An arginine on a strand of SepF, a cell division protein from Actinomycetes, stood out in this site because all three heavy-chain CDR loops of the starting antibody Fv met on it.

SepF sequence: MADPRSFSDADARTSPADPLTPRPNPSMIKTLHPRDYNEALFVGHYYREGLPVIMDLTGLTDADAKPLVDFAAGLVLGLRGDMDRVAHKVFLLVPPGVVIDGALS

Starting Fv: VH: EVQLVQSGAEVKKPGSSVKVSCKASGGQFSALVISWVRQAPGQGLEWMGGILIIFDSANYAQKFQGRVTITADESTSTAYMELSSLRSEDTAVYYCARLPNLYFSLRQRGASWGQGTLVTVSS VL: NFMLTQPHSVSESPGKTVTISCTRSSGSIRSSEIYWYQQRPGSAPTTVIYRDDYRPSGVPDRFSGSIDSSSNSASLTISGLKTEDEADYYCQSYDLSLKVYVFGGGTKLTVL

Co-folded model of the target and the binder:
Amino acid sequence: MADPRSFSDADARTSPADPLTPRPNPSMIKTLHPRDYNEALFVGHYYREGLPVIMDLTGLTDADAKPLVDFAAGLVLGLRGDMDRVAHKVFLLVPPGVVIDGALS
Amino acid sequence: EVQLVQSGAEVKKPGSSVKVSCKASGGQFSALVISWVRQAPGQGLEWMGGILIIFDSANYAQKFQGRVTITADESTSTAYMELSSLRSEDTAVYYCARLPNLYFSLRQRGASWGQGTLVTVSS
Amino acid sequence: NFMLTQPHSVSESPGKTVTISCTRSSGSIRSSEIYWYQQRPGSAPTTVIYRDDYRPSGVPDRFSGSIDSSSNSASLTISGLKTEDEADYYCQSYDLSLKVYVFGGGTKLTVL
């Protein structure tokens, strides 16, 4: 098992909500199937909006997928979030302050 | 937690090659990034290279480019580091490590290190 | 790429506090994350601080990490020094542009 980030030892990273604005649904995850770098910009858009993003690259070769995974890693580092692989060539990008159910492994 | 177990110590002559193994357990091997880090006697830690196993994609420190080859075998959950054209200054302890990485950061709480493999290069 | 510079050695008495610096030569210390490892003679390194200032389970709370943007440096602070803290300490980061790992030169801590 990969060495998991301990949710019991780490700060929960959540976006504060205005009391008059509904809190974003924490289970709302944007699933995207980018095919190239231009379409990966939509991953960046939703991620910067504070949504968890599933980036599904299963339709791509490893050669085509790797640059998109590198883009996502750089995006996540720049915003101090986290990333994980949840299935073969399927990646979960977690914004800072967002808590994901510990059922992910 | 990922556990890393390395092959045993080796004594090599100058000009030869060495291949050190690193067997991983306790985790999903394809989700690992395995690095190789060496430490000459009395010296600090020196990163040699690593492999992003999901894409079989190795990257190397400039100093070792052309002499080091890092590979992985998913069927045995084992990573390998081969260093060629050995010289006496290559005498060191060689560690495999799952160093913290950008790709799978969600579950990382630091690094996991193998026990080290002493490689001695002498005439 | 950048270098991480640490003092070669530091020493301090039991019960006191020591701080080990890790200064980045180019680019911002905040452009990537800092990890700290403890290494005792004959042993593999172990993590004492991850992601700048988090402690793994089992690391005493007297170990702490911090970042100082004005000096472009990270620090490992060990309070209440014990003789068992005598070890080599390394900082480590990632050069995002070259996709390589960078280790500091290491600091030998002596507890006198």
């Amino acid at each position: 098992m990969a060495d998991p980030r301990s949710f019991s030892d780490a700060d929960a990273r959540t976006s504060p909500a205005d009391p008059l604005t509904p809190r974003p649904n924490p289970s709302m995850i944007k699933t995207l199937h980018p095919r190239d770098y231009n379409e990966a910009l939509f991953v960046g858009h939703y991620y910067r909006e504070g949504l968890p993003v599933i980036m599904d690259l299963t339709g791509l070769t490893d050669a085509d997928a790797k640059p998109l995974v590198d883009f996502a890693a750089g995006l996540v580092l720049g915003l101090r979030g986290d990333m994980d692989r949840v299935a073969h060539k399927v990646f979960l990008l977690v914004p800072p302050g967002v808590v994901i159910d510990g059922a992910l492994s | 937690e990922v556990q890393l177990v390395q092959s045993g110590a080796e004594v090599k002559k100058p000009g030869s090659s060495v291949k050190v193994s690193c067997k991983a357990s306790g985790g999903q091997f394809s989700a690992l990034v395995i690095s190789w880090v060496r430490q000459a006697p009395g010296q600090g830690l020196e990163w040699m290279g690593g492999i992003l196993i999901i894409f079989d994609s190795a990257n190397y420190a400039q100093k070792f480019q052309g002499r080091v080859t890092i590979t992985a075998d998913e069927s045995t959950s084992t990573a390998y580091m081969e260093l060629s054209s050995l010289r006496s200054e290559d005498t060191a302890v060689y560690y495999c490590a799952r160093l913290p990485n950008l790709y799978f950061s969600l579950r990382q709480r630091g690094a996991s290190w193998g026990q080290g493999t002493l490689v001695t290069v002498s005439s | 790429n950048f270098m991480l510079t640490q003092p070669h050695s530091v020493s301090e008495s039991p019960g006191k506090t020591v701080t080990i610096s890790c200064t980045r030569s180019s680019g911002s210390i905040r452009s990537s994350e800092i990890y700290w490892y403890q290494q005792r003679p004959g042993s593999a390194p172990t993590t004492v601080i991850y992601r700048d200032d988090y402690r793994p389970s089992g690391v005493p709370d007297r170990f702490s990490g911090s970042i100082d943007s004005s000096s472009n440096s990270a620090s490992l602070t060990i309070s209440g020094l014990k003789t068992e803290d005598e070890a080599d300490y390394y900082c480590q980061s990632y050069d995002l542009s070259l996709k390589v790992y960078v280790f500091g030169g290491g600091t030998k801590l002596t507890v006198l």

Binder residues carry the prefix H: or L: for the heavy or light chain, target residues carry none, and numbering is sequential along each chain. All structures and binding effects were computed predictions, with nothing measured experimentally.

That arginine, R85, was contacted by H:Q28, H:S30, H:I54 and H:F104. Nearby, H:S105 and H:L106 paired with the backbone of M83, while H:F55 and H:Y103 lay along a helix. The light chain reached L77, R80 and D82.

## Candidate 1: H:L102P

H:L102P in CDR-H3 was predicted to be strongly deleterious relative to the start. The leucine had rested against L77, and the proline variant could not be placed reliably on the target. Proline shortens the side chain and restricts the backbone, either of which may have been costly in this background.

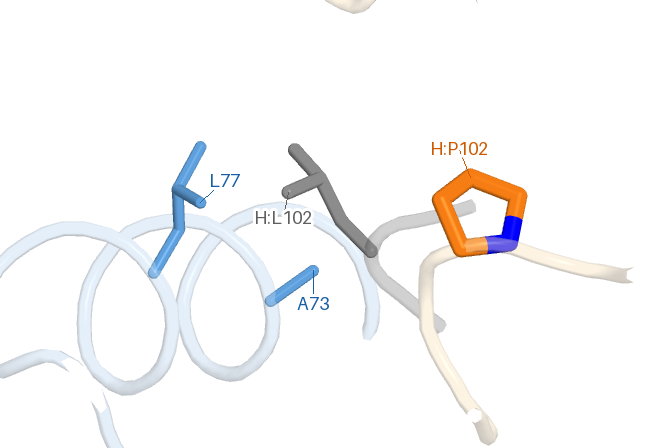
H:L102P is shown with target A73 and L77, with the old side chain gray, the new one orange and target residues blue. Dashes in these pictures mark polar contacts in a single prediction; the discussion ignores those that don't recur across predictions.

## Candidate 2: H:L52I

The CDR-H2 replacement H:L52I came out far behind in the prediction. The leucine had only grazed K66, yet isoleucine left the binding geometry uncertain. So small a contact did not explain the loss, although branching nearer the backbone may have disturbed the loop.

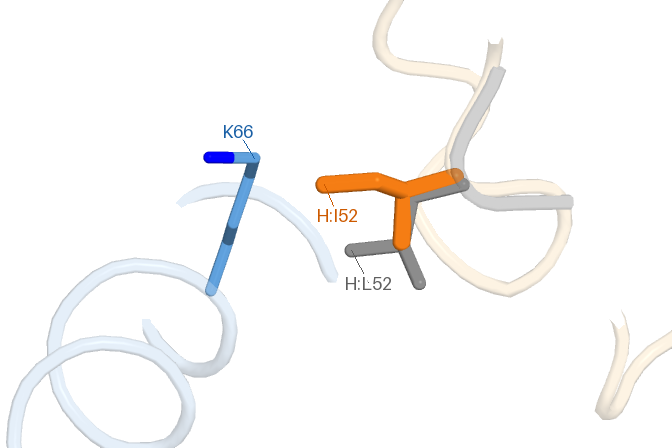
H:L52I is laid onto the earlier design's pose beside target K66.

## Candidate 3: H:Q28T

H:Q28T in CDR-H1 was predicted to be neutral and was not kept. Glutamine had hydrogen-bonded to R85, which threonine scarcely reached. The pose shifted and H:S30 also lost its bond to R85, suggesting that neither bond contributed much.

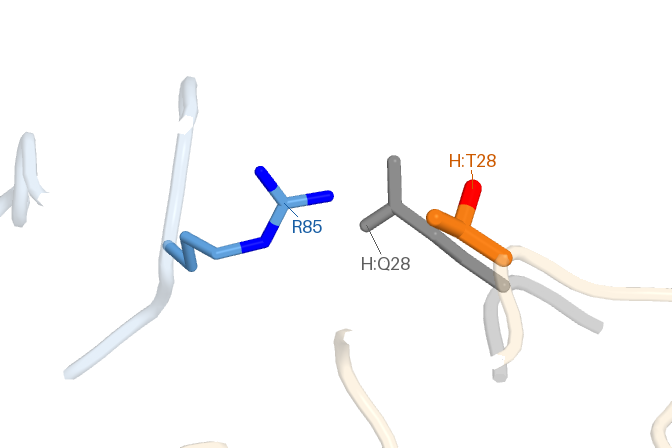
H:Q28T is shown beside target R85.

## Candidate 4: H:Q108G

With H:Q108G in CDR-H3, the Fv was much less likely to bind, by the model, and the start remained the running best. The glutamine had no persistent target contact, and the variant gave no dependable pose. Lost contacts could not account for this, but glycine may have made the loop too flexible.

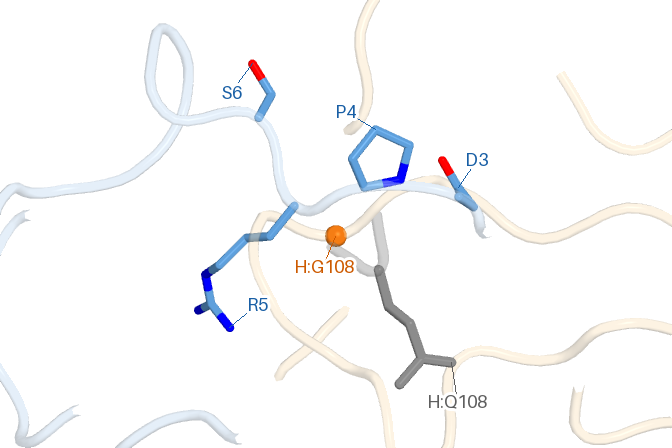
H:Q108G is laid onto the earlier design's pose near target D3, P4, R5 and S6.

## Candidate 5: L:E33Y

L:E33Y in CDR-L1 came out far ahead in the prediction and became the running best. Where glutamate had only brushed R80, tyrosine packed against both L77 and R80. An aromatic ring can cover a leucine and the aliphatic stem of an arginine, which probably outweighed the contacts lost between H:Y103 and M83 and between H:F104 and F91.

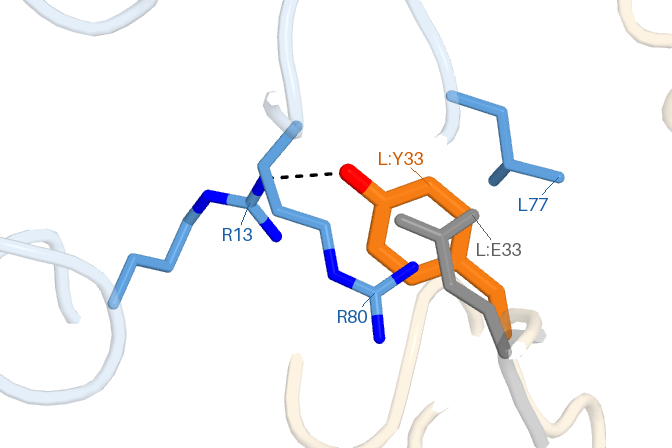
L:E33Y is shown with target R13, L77 and R80.

## Candidate 6: H:L52F

H:L52F scored far below the new running best. Leucine's faint contact with K66 disappeared, and phenylalanine found no steady partner. Since both a β-branched and an aromatic replacement fared badly, leucine's shape may have mattered within CDR-H2 itself.

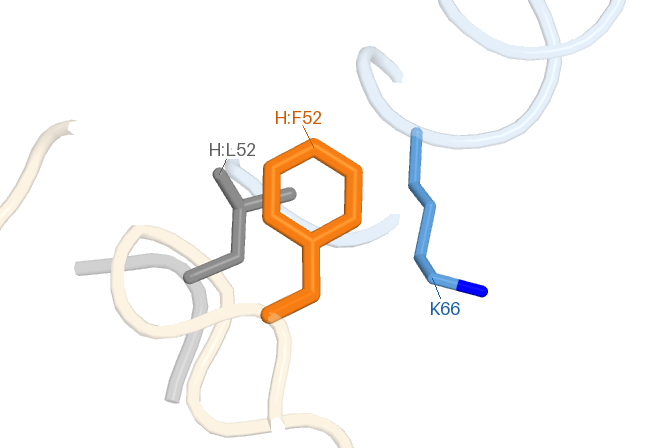
H:L52F is shown near target K66.

## Candidate 7: H:A31D

H:A31D in CDR-H1 was predicted to be beneficial and was carried forward with L:E33Y. Alanine had hardly reached R85, whereas aspartate lay against it and formed a salt bridge. H:Q28 and H:S30 lost their hydrogen bonds to R85, so a charged partner seemed to suit this arginine better than the neutral ones.

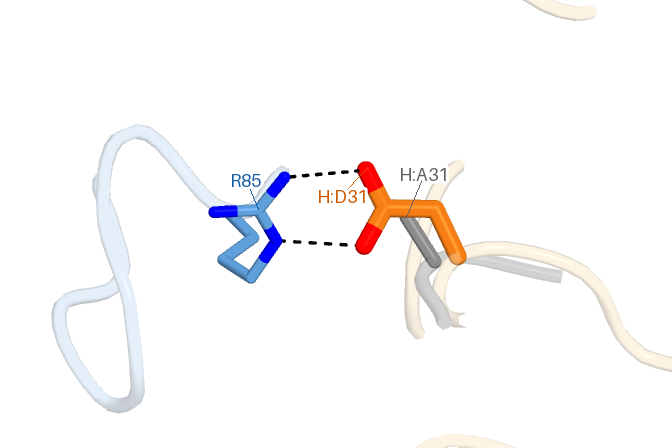
H:A31D is shown beside target R85.

## Candidate 8: L:Y54K

The CDR-L2 replacement L:Y54K scored level with the running best and was set aside. Tyrosine had contacted D3 in that design, while lysine held no lasting contact. Elsewhere L:L96 gained L77 and H:L106 lost F7. The ring appeared to be dispensable.

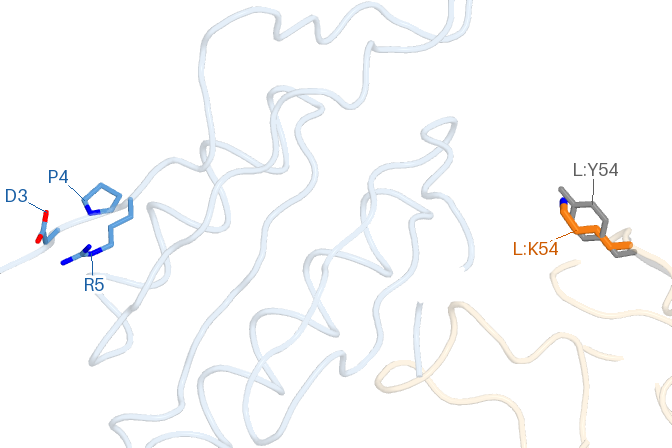
L:Y54K is shown with target D3, P4 and R5.

## Candidate 9: L:K99S

L:K99S in CDR-L3 was neutral in the prediction, so lysine stayed. Serine gave up the packing and salt bridge with D70, but also removed a positive charge close to K66. The lost attraction and the relieved repulsion may have roughly cancelled.

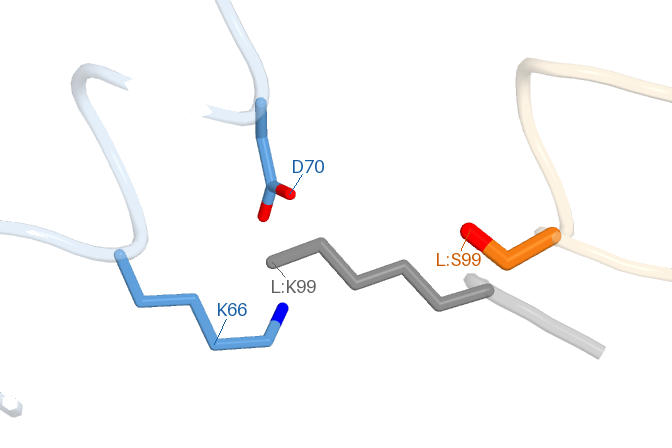
L:K99S is shown with target K66 and D70.

## Candidate 10: H:D31Q

H:D31Q fell far behind the running best in the prediction. Glutamine still lay against R85 but could not form the salt bridge, and a new contact between H:L106 and V94 did not compensate. This pointed to charge as the useful property of H:D31.

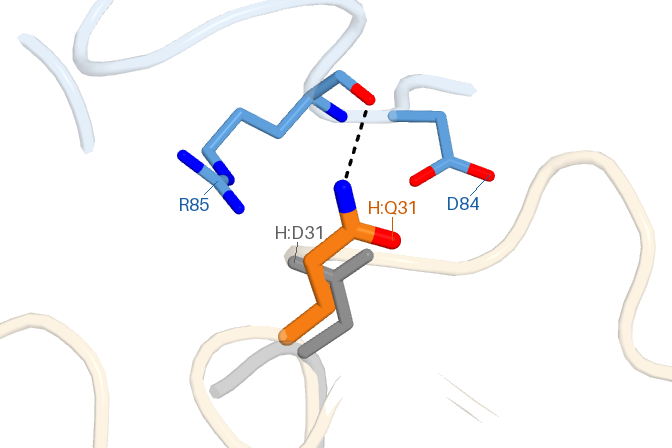
H:D31Q is shown with target D84 and R85.

## Candidate 11: L:Y33D

By the model, L:Y33D made binding much less likely. Aspartate formed a salt bridge with R80 in place of the ring's packing against L77 and R80. Added contacts from H:L106 to V94 and from L:L96 to L77 did not rescue it. Both acidic residues seen here trailed tyrosine, suggesting that covering this patch mattered more than matching its charge.

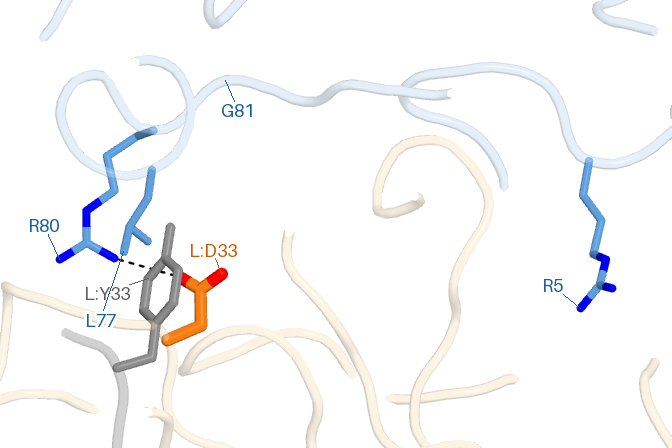
L:Y33D is shown with target R5, L77, R80 and G81.

## Candidate 12: L:S32Q

L:S32Q in CDR-L1 was predicted to be strongly deleterious. Serine had only skimmed L77 and R80; glutamine pressed against L77, and L:Y33 lost its own contact there. L:L96 moved from G74 to L77, H:L106 exchanged F7 for V94, and L:D52 gained a salt bridge with R80. The longer side chain may have crowded the tyrosine, though so many changes left the cause uncertain.

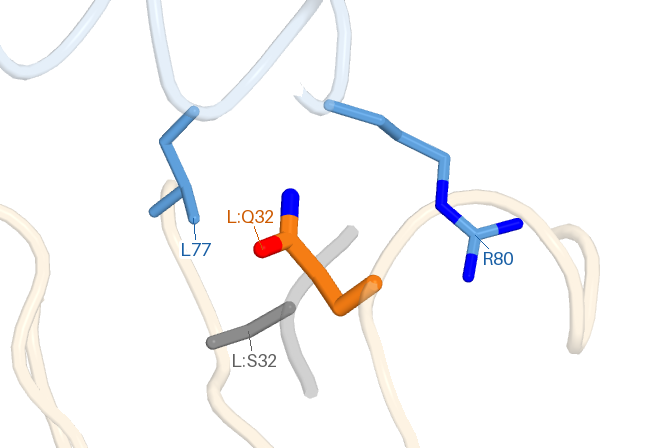
L:S32Q is shown beside target L77 and R80.

## Candidate 13: L:R51W

L:R51W in CDR-L2 scored below the running best. Arginine had formed a salt bridge with D82, which tryptophan merely grazed. H:F55 picked up F91, but that apparently did not repay the loss of the charge pair.

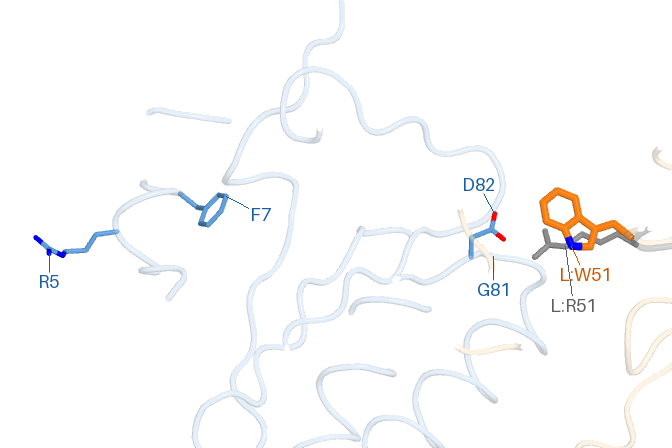
L:R51W is shown with target R5, F7, G81 and D82.

## Candidate 14: H:R109K

The prediction was essentially unchanged by H:R109K in CDR-H3, and arginine was retained. It had lightly touched S6 and S8, whereas lysine packed against F7, hydrogen-bonded to its backbone and formed a salt bridge with D11. The backbone of L:G65 also gained a bond to S15. These extra contacts near the target's N-terminus brought no evident advantage.

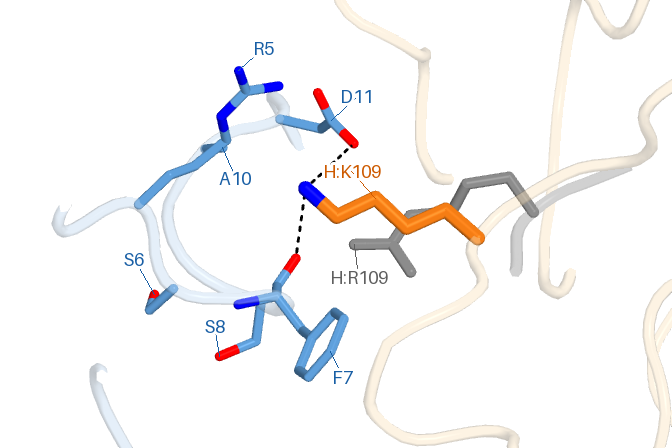
H:R109K is shown with target R5, S6, F7, S8, A10 and D11.

## Candidate 15: H:D31R

H:D31R scored far below the running best. Arginine bridged to D84 and bonded to the backbone of R85, but put a positive charge beside the R85 side chain. H:S30 and H:I54 regained contacts with R85, while H:L106 lost F7. As with glutamine, losing the acidic partner for R85 was the likely cost, here with repulsion added.

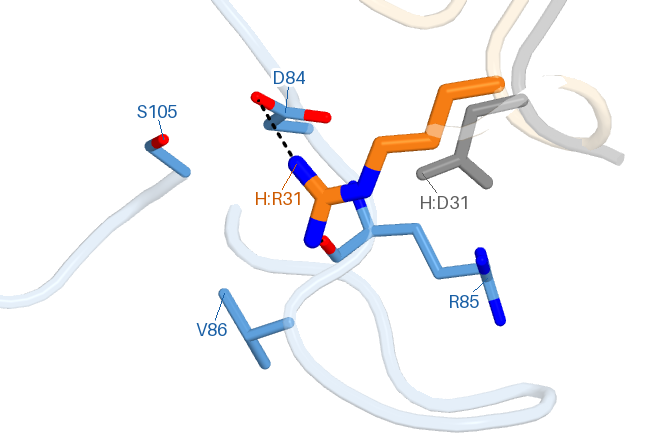
H:D31R is shown with target D84, R85, V86 and S105.

## Candidate 16: H:L102P

H:L102P, now made on L:E33Y+H:A31D, came out ahead in the prediction and joined the running best. Leucine had contacted A73 and L77; proline kept only A73, while L:L96 gained L77 and H:L106 gained V94.

The same replacement had been strongly deleterious in the prediction for candidate 1. With L:Y33 available to cover L77, the leucine may have become expendable and proline's rigidity useful. No candidate separated that effect from the influence of H:D31.

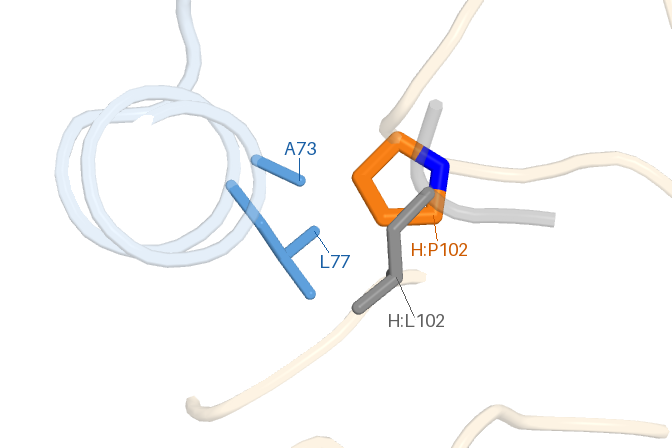
H:L102P is shown beside target A73 and L77.

## Candidate 17: L:S57R

L:S57R in CDR-L2 was predicted to be neutral and was not adopted. The backbone hydrogen bond to D11 survived, as it did not require a particular side chain. Arginine added packing against A10 without apparent benefit.

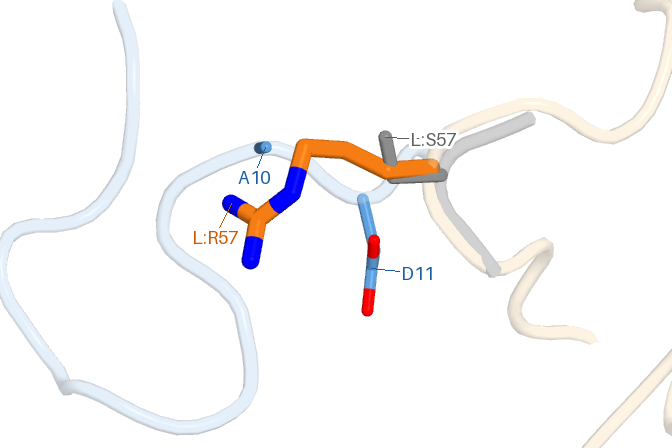
L:S57R is shown with target A10 and D11.

## The resulting design

The overall best was L:E33Y+H:A31D+H:L102P, which came out far ahead of the start and had a confidently predicted interface.

Final Fv: VH: EVQLVQSGAEVKKPGSSVKVSCKASGGQFSDLVISWVRQAPGQGLEWMGGILIIFDSANYAQKFQGRVTITADESTSTAYMELSSLRSEDTAVYYCARLPNPYFSLRQRGASWGQGTLVTVSS VL: NFMLTQPHSVSESPGKTVTISCTRSSGSIRSSYIYWYQQRPGSAPTTVIYRDDYRPSGVPDRFSGSIDSSSNSASLTISGLKTEDEADYYCQSYDLSLKVYVFGGGTKLTVL

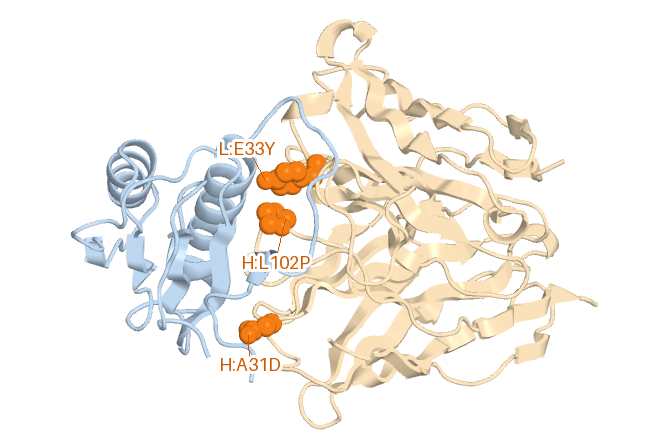
The whole final complex is shown with the target pale blue, the binder pale orange and the side chains that differ from the start as orange spheres.

The predictions favored nonpolar cover along the target helix and well-placed charges beside the strand. The clearest preferences were tyrosine at L:33 over L77 and R80, aspartate at H:31 for R85, and arginine at L:51 for D82. Proline at H:102, against A73, was favored only once the other two replacements were present. The aromatic H:F55 and H:Y103 on the helix, and the backbone pairing of H:S105 and H:L106 with M83, appeared in both the starting and final interfaces, although those positions were never varied.

The predictions argued against glutamine or arginine at H:31, an acid at L:33, tryptophan at L:51, and lengthening L:S32 to glutamine. They also favored keeping H:L52 and H:Q108, despite their sparse target contacts. Extra contacts with the N-terminal segment made little difference, and a salt bridge was a poor trade when it cost the aromatic packing over L77 and R80.